# Reshaping a nanobody interface on an XRE-family regulator

The starting design was a nanobody set against an XRE-family transcriptional regulator from Paracoccaceae, possibly just one domain of the protein.

Target: MDGDLDDFDRRLGERLKALRTKRGLSLADVAAEIGVSYQQMQKYEAGQNSLSVKRMLRIADLLVVDPHVILKSVFRESCEDGLYRLQPFQRTGERHRILKAYFSLPEDIRLAVWHLVEEVHGQMNRKP

Starting nanobody: QVQLQESGGGLEQAGDSLRLSCAASGLTIRDYSMGWFRQAPGKEREFVAYINRKGNLTYYTNSVKGRFTISRDNAKNTVYLQMNSLKPEDTAVYYCARKPPGGFLSYLSSYDYWGQGTQVTVSS

Predicted structure:
């Protein structure tokens, strides 16, 4: 959890730098418009200072980017790397596909698949 | 004493072009972002265009994209709005405004100085 928070500031800073440079803006350009020093903006992009929500919203407005998209891309990278369990989005999509495929099987094959799943699940529950 | 003065408004026909100017006196705009807003009769003042202090970043409301171009000449302390392919829906009083650092591009409250406006009327 604490490591994820440290990575958050770094990933957010990297994302903001990418958006700024794609638009051809210097650090000074953005700093001047949002009302912070050049050094403070540099630290934000390096992930060395935490960026307030208000300042992130001002930067997103300046770059004409939905702040939800910025945060979603930062969290998506973290979730993809750190959450190998079924996530709500992945679970819904994967769950739907699994159920559709399973119930499309002939009954005898479906029972064989069910027994395999129960066998493996039982073994995994006995592991600490 | 300190003012933004719009000029160049007038009566045009649909499809015509018009260039608005906004000259600053008693204040500098060189270090400031600038915006154009418009207010049609009976409607709220709305964002039209924004330009940052260097002129290398511009934004437009969707209804004017591809038709209007904001530009600036910092040596002349002036901002321009080139309005091409005018439509009757563009009829409004046009205001230029100066934006200090901070705030949001399309929020009226983010701008500290306003011109008195220039009327643009587009007949069909």
């Amino acid at each position: 959890m604490d490591g994820d928070l440290d990575d958050f500031d770094r990933r957010l800073g990297e994302r903001l730098k990418a958006l700024r440079t794609k638009r051809g803006l210097s650090l000074a350009d953005v700093a001047a418009e949002i009302g912070v020093s050049y050094q403070q903006m540099q630290k934000y992009e390096a992930g060395q200072n935490s960026l307030s929500v208000k300042r992130m919203l001002r930067i997103a407005d300046l770059l004409v980017v939905d702040p939800h998209v910025i945060l979603k891309s930062v969290f998506r990278e973290s979730c993809e790397d750190g959450l190998y369990r079924l996530q709500p989005f992945q679970r819904t999509g994967e769950r739907h596909r699994i159920l559709k495929a399973y119930f499309s099987l002939p009954e005898d094959i479906r029972l064989a698949v069910w027994h395999l799943v129960e066998e493996v699940h039982g073994q995994m529950n006995r592991k600490p | 004493q300190v003012q933004l003065q719009e000029s160049g408004g007038g009566l045009e026909q649909a499809g015509d072009s018009l260039r608005l100017s906004c000259a600053a006196s008693g204040l500098t705009i060189r270090d400031y972002s600038m915006g154009w807003f418009r207010q049609a009769p009976g409607k709220e003042r709305e964002f039209v265009a924004y330009i940052n202090r260097k002129g290398n970043l511009t934004y437009y409301t969707n209804s004017v994209k591809g038709r209007f171009t904001i530009s600036r000449d910092n040596a002349k302390n002036t901002v321009y709005l080139q309005m091409n392919s005018l439509k009757p829906e563009d009829t409004a009083v046009y205001y230029c405004a100066r934006k200090p650092p901070g705030g949001f591009l399309s929020y009226l409250s983010s701008y500290d100085y306003w011109g008195q406006g220039t009327q643009v009327t587009v007949s069909s």

The nanobody sat across two helical stretches of the target. On one, target E33 took hydrogen bonds from binder S33, Y50 and the G102 backbone, plus a salt bridge from K99, while binder R53 held target A32 and binder K54 and N56 engaged target D29. On the other, F104 and L105 of CDR3 covered target L57, R58, D61 and L62. Binder L57 and Y59, in CDR2, lay against a hydrophobic patch of target L25, L62 and V64.

Numbering is sequential along each chain, with no antibody scheme. All structures and effects were computed, and none was measured by experiment.

## 1. Y50I

With Y50I included, the binder was predicted to track the parent sequence closely. The CDR2 tyrosine had hydrogen-bonded to target E33, whereas isoleucine only grazed target V64. The nanobody also settled into a different pose, so the tie said little about that bond's worth. The tyrosine stayed.

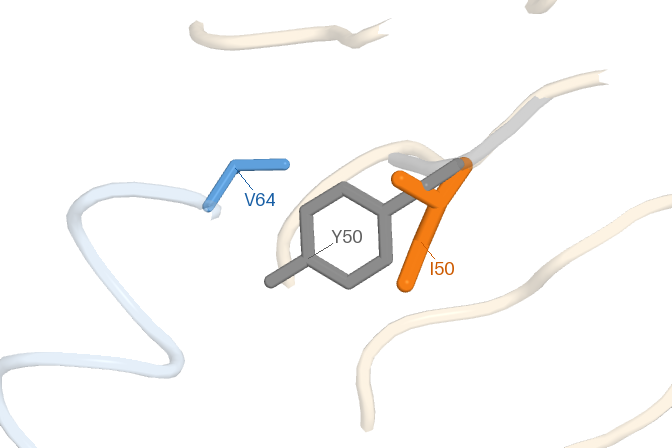
Y50I near target V64, with the old binder laid onto the new pose, the old side chain gray, the new one orange and target residues blue. Throughout, dashed lines are the polar contacts of just the one model drawn; the text follows the consensus of the predictions, so the two can differ.

## 2. G103W

Predicted binding was reduced after G103W. This CDR3 glycine had only brushed target R58 and D61, and with tryptophan there the model could not place the nanobody reliably. The indole may have been too bulky, or the loop may have needed glycine's backbone freedom. The substitution was dropped.

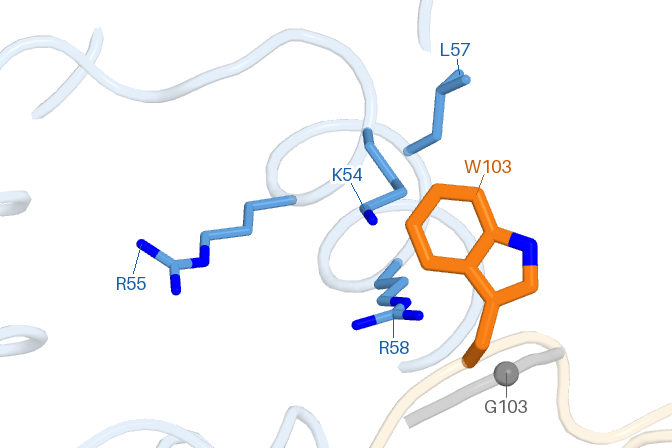
G103W laid onto the earlier design's pose, with target K54, R55, L57 and R58.

## 3. G103S

As for G103S, the binder was computed to bind worse, and glycine was kept. The light contact with target R58 and D61 again gave way to an uncertain pose. Since serine is small, bulk alone seemed a poor explanation, and a backbone conformation peculiar to glycine became more plausible.

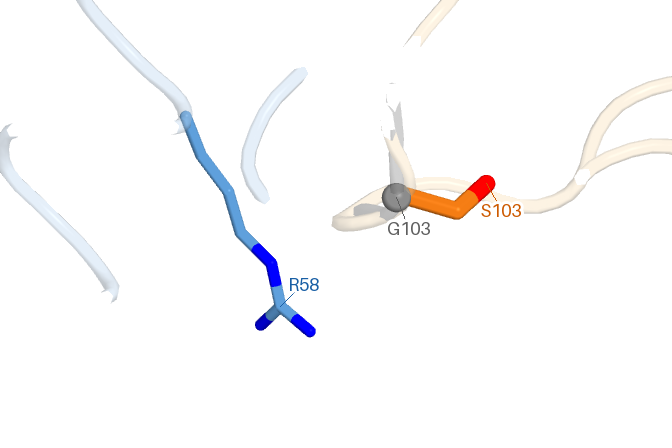
G103S beside target R58.

## 4. F104K

The candidate carrying F104K was predicted to underperform the parent sequence and was set aside. The CDR3 phenylalanine had rested on target L57, R58 and D61, while the lysine version found no dependable pose. Lysine probably replaced the ring's nonpolar surface poorly, and it would have brought a positive charge close to target R58.

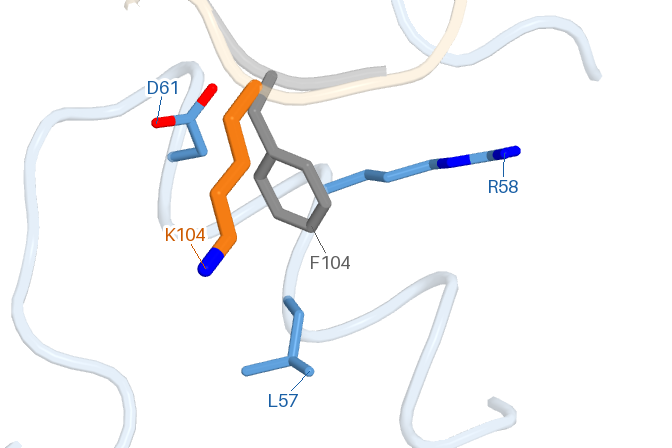
F104K laid onto the earlier design's pose, with target L57, R58 and D61.

## 5. L57R

Modelled binding fell after L57R in the binder's CDR2. Leucine had nestled against target L25 and L62, but with arginine no trustworthy arrangement emerged. A charged group was presumably ill suited to these leucines, especially with target R23 nearby. The parent sequence was unchanged.

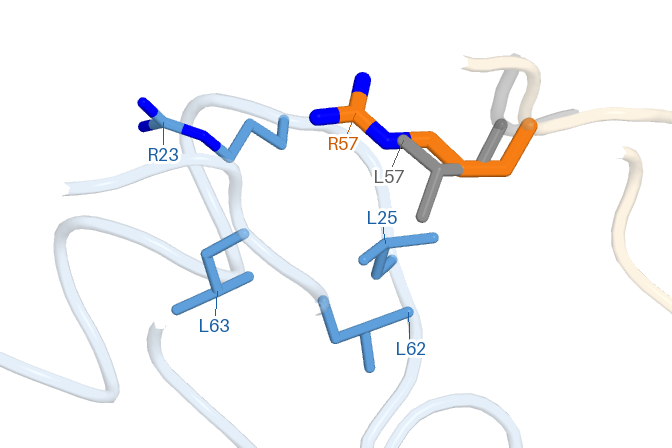
Binder L57R with target R23, L25, L62 and L63.

## 6. Y59P

As for Y59P, the binder was predicted to bind better. Tyrosine had touched target L62 and V64 and hydrogen-bonded to the L62 backbone. Proline kept only the V64 contact, while binder N52 came to rest on target E33. The contacts did not readily explain the gain, though proline may have stiffened this end of CDR2 in a useful shape. This candidate became the parent sequence.

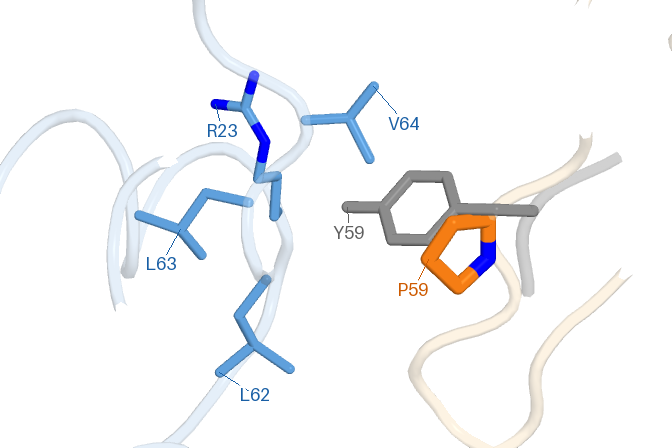
Y59P with target R23, L62, L63 and V64.

## 7. L57W

With L57W added, the binder was expected to outbind the parent sequence by a wide margin. Where leucine had reached target L25 and L62, tryptophan also covered R23 and L63 and hydrogen-bonded to the L62 backbone. Elsewhere, binder Y50 now leaned on target L62, and the binder's R53 backbone bonded to target E33.

The indole appeared well matched to this patch, offering a broad face for the leucines and the arginine's aliphatic stem, and an NH for a backbone carbonyl. L57W was carried forward with Y59P.

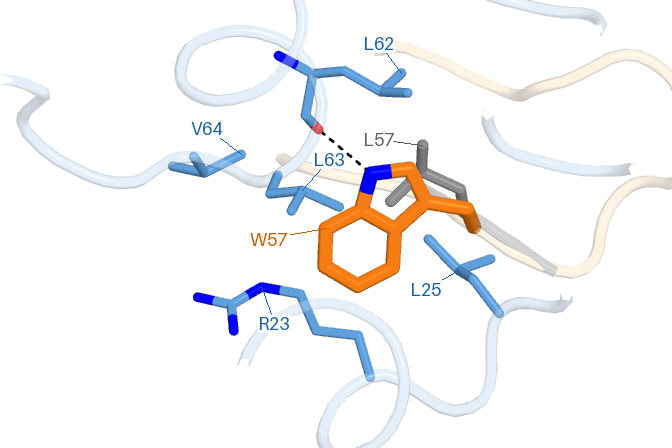
Binder L57W with target R23, L25, L62, L63 and V64.

## 8. G103E

Predicted binding dropped sharply after G103E. Glycine had just skimmed target R58, and glutamate, despite its complementary charge, made no lasting contact with the target. The binder's G102 backbone gained a hydrogen bond to target R58, but binder Y50 came off target L62. These shifts suggested a disturbed loop, and the substitution was discarded.

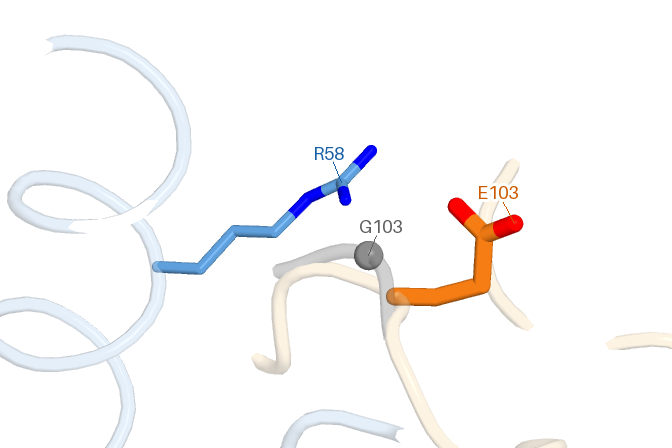
G103E beside target R58.

## 9. G103S

As for G103S, now on the parent sequence containing P59 and W57, the binder was computed to bind far worse. Serine grazed target R58 just as glycine had, and binder G102 again gained a backbone bond to that arginine. Nothing in these contacts accounted for the loss. With large, small and acidic replacements all disfavored, the likeliest cause was that CDR3 needed glycine to turn here, and it was retained.

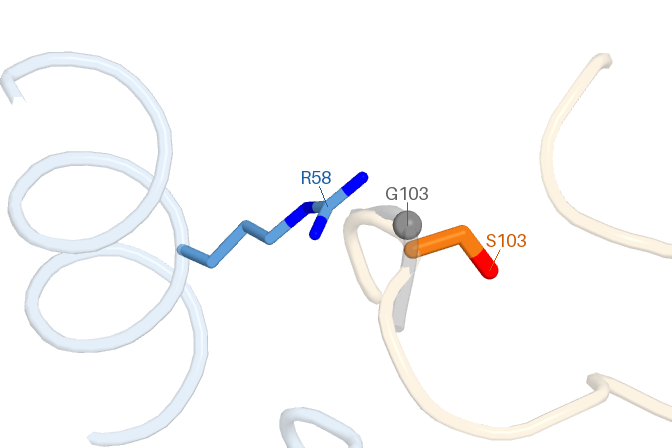
G103S on the later parent sequence, beside target R58.

## 10. Y50W

With Y50W in place, the binder was predicted to outbind the parent sequence. Tyrosine had hydrogen-bonded to target E33 and touched L62. Tryptophan gave up the bond and lay against both residues, while binder W57 ceased to pack against target L62. The larger ring may have filled the space between the two helices better, outweighing one bond to an already well-attended glutamate. Y50W joined the parent sequence.

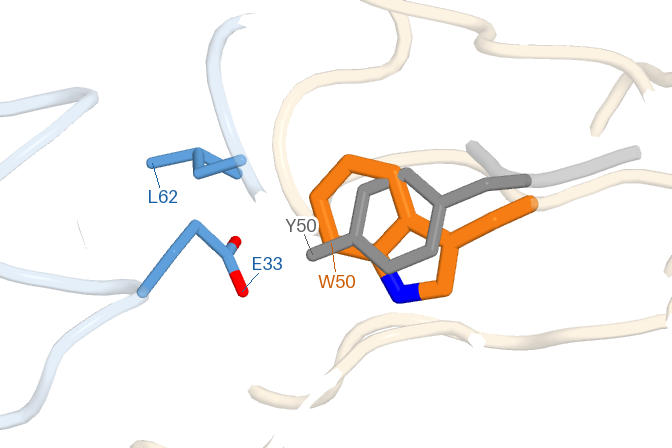
Y50W with target E33 and L62.

## 11. F104M

Predicted binding was essentially unchanged after F104M. Methionine maintained phenylalanine's contacts with target R58 and D61 but no longer reached target L57. An aromatic ring therefore seemed dispensable, provided an uncharged side chain still covered this helix. Phenylalanine remained in the parent sequence.

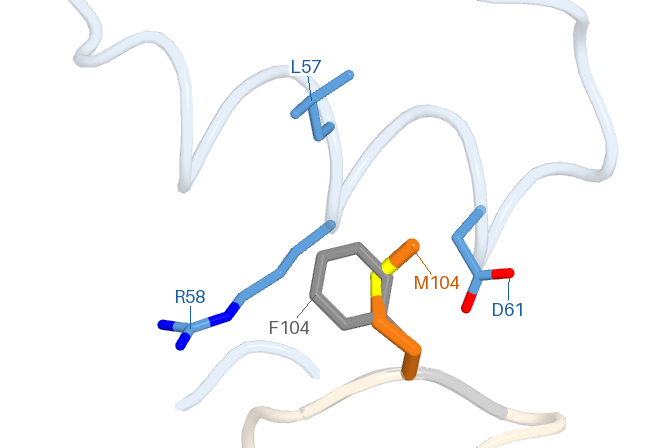
F104M with target L57, R58 and D61.

## 12. L105R

As for L105R, the binder was modelled to bind about as well as before. Leucine had lain on target D61 and L62, with its backbone hydrogen-bonded to D61. Arginine kept that bond and the D61 packing, and added a salt bridge to D61 and a hydrogen bond to its backbone. However, it lost L62, and binder S33 let go of target E33. The polar gains, which carry a desolvation cost, apparently only balanced the losses. Leucine was kept.

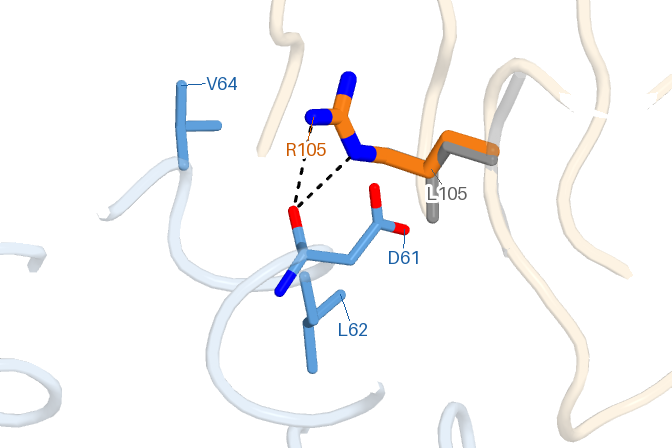
L105R with target D61, L62 and V64.

## 13. P101I

With P101I, the binder was expected to fall short of the parent sequence. Proline and isoleucine both made only glancing contact with target A32, E33, I34 and G35, but binder S33 and the G102 backbone lost their hydrogen bonds to target E33. The proline probably held CDR3 so that G102 met the target backbone. Because the S33 bond had also disappeared with L105R at no net cost, the G102 bond seemed the more important loss. Proline stayed.

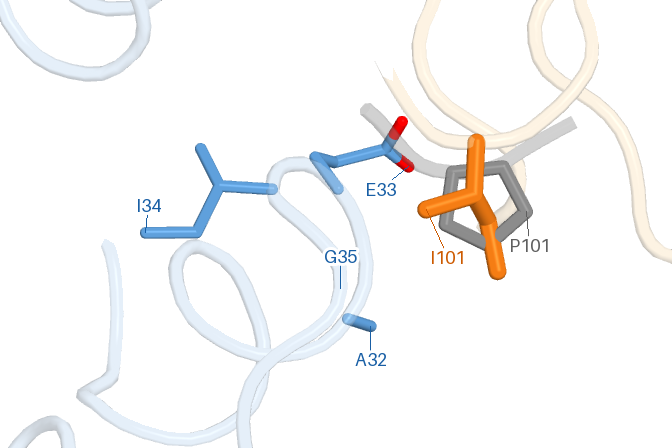
P101I with target A32, E33, I34 and G35.

## 14. F104Y

Computed binding stayed about level after F104Y. Tyrosine sat on target L57, R58 and D61 as phenylalanine had, and its hydroxyl found no hydrogen-bonding partner on the target. The extra group seemed to be tolerated without contributing, and it was not adopted.

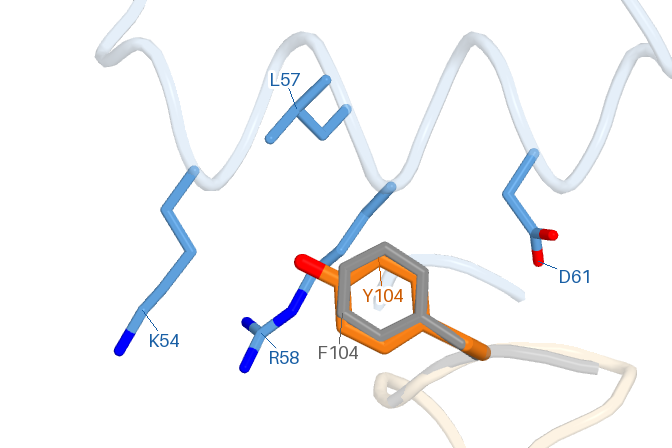
F104Y with target K54, L57, R58 and D61.

## 15. F104I

As for F104I, the binder was predicted to bind much as before. Like methionine, isoleucine retained target R58 and D61 and gave up target L57. This position appeared to ask for nonpolar cover without being particular about its shape. The parent sequence kept its phenylalanine.

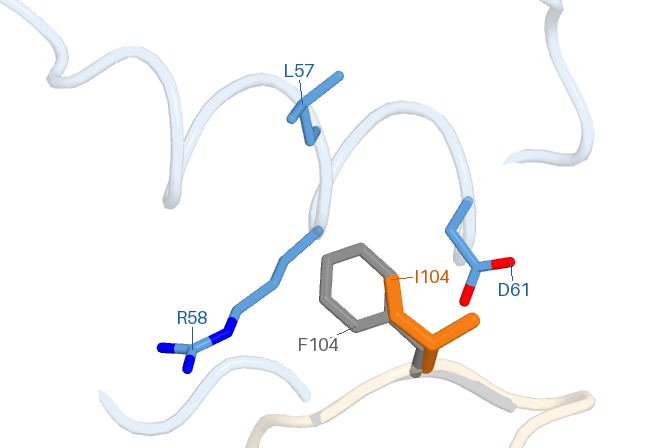
F104I with target L57, R58 and D61.

## 16. L105M

With L105M included, predicted binding stayed close to that of the parent sequence. Methionine reproduced leucine's packing on target D61 and L62 and its backbone bond to D61, although binder S33 again lost its bond to target E33. Leucine, arginine and methionine all shared the backbone bond and D61 packing, which may explain their similar standing. The substitution was not taken up.

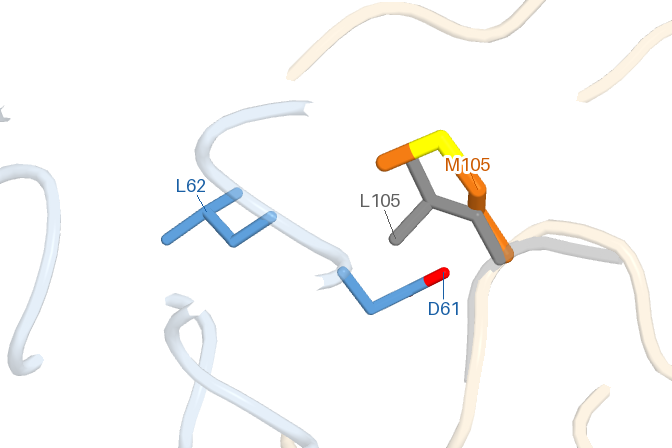
L105M with target D61 and L62.

## The final design and what the target wants

The best design combined Y50W, L57W and Y59P, all in CDR2. It was predicted to bind far better than the starting nanobody, with a confidently modelled interface. In that model, binder R53 rather than K99 made the salt bridge to target E33.

Final nanobody: QVQLQESGGGLEQAGDSLRLSCAASGLTIRDYSMGWFRQAPGKEREFVAWINRKGNWTPYTNSVKGRFTISRDNAKNTVYLQMNSLKPEDTAVYYCARKPPGGFLSYLSSYDYWGQGTQVTVSS

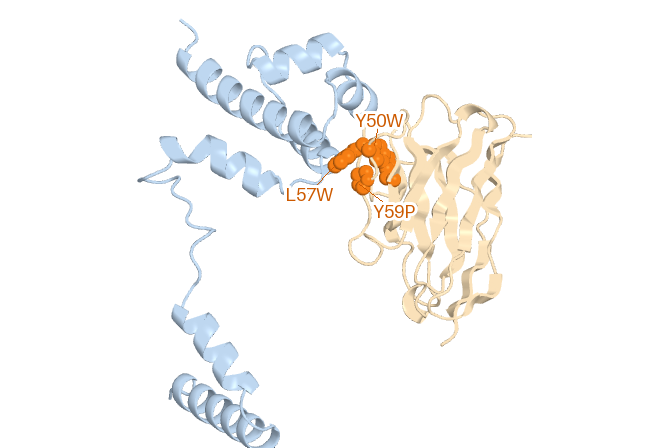
The whole final complex, with the target pale blue, the binder pale orange and the side chains that differ from the start as orange spheres.

The predictions favored large aromatic side chains on the target's hydrophobic patch. Tryptophan at binder position 57, covering target R23, L25 and L63 and bonding to the L62 backbone, gave the largest gain. A second tryptophan at binder position 50 spanned target E33 and L62, and proline was preferred to tyrosine at position 59, beside target V64. Binder S33, N52, R53, K54 and N56 supplied polar partners for the acidic helix bearing target D29 and E33, although none was varied to test its worth.

In CDR3, the predictions favored keeping P101 and G103, probably to preserve the loop's shape and the G102 backbone bond to target E33. Binder position 104 accepted aromatic or aliphatic cover over target R58 and D61, and position 105 accepted leucine, methionine or arginine with its backbone bonded to target D61. The changes to avoid were positive charge at binder positions 57 and 104, isoleucine at 101, and every tested replacement of G103.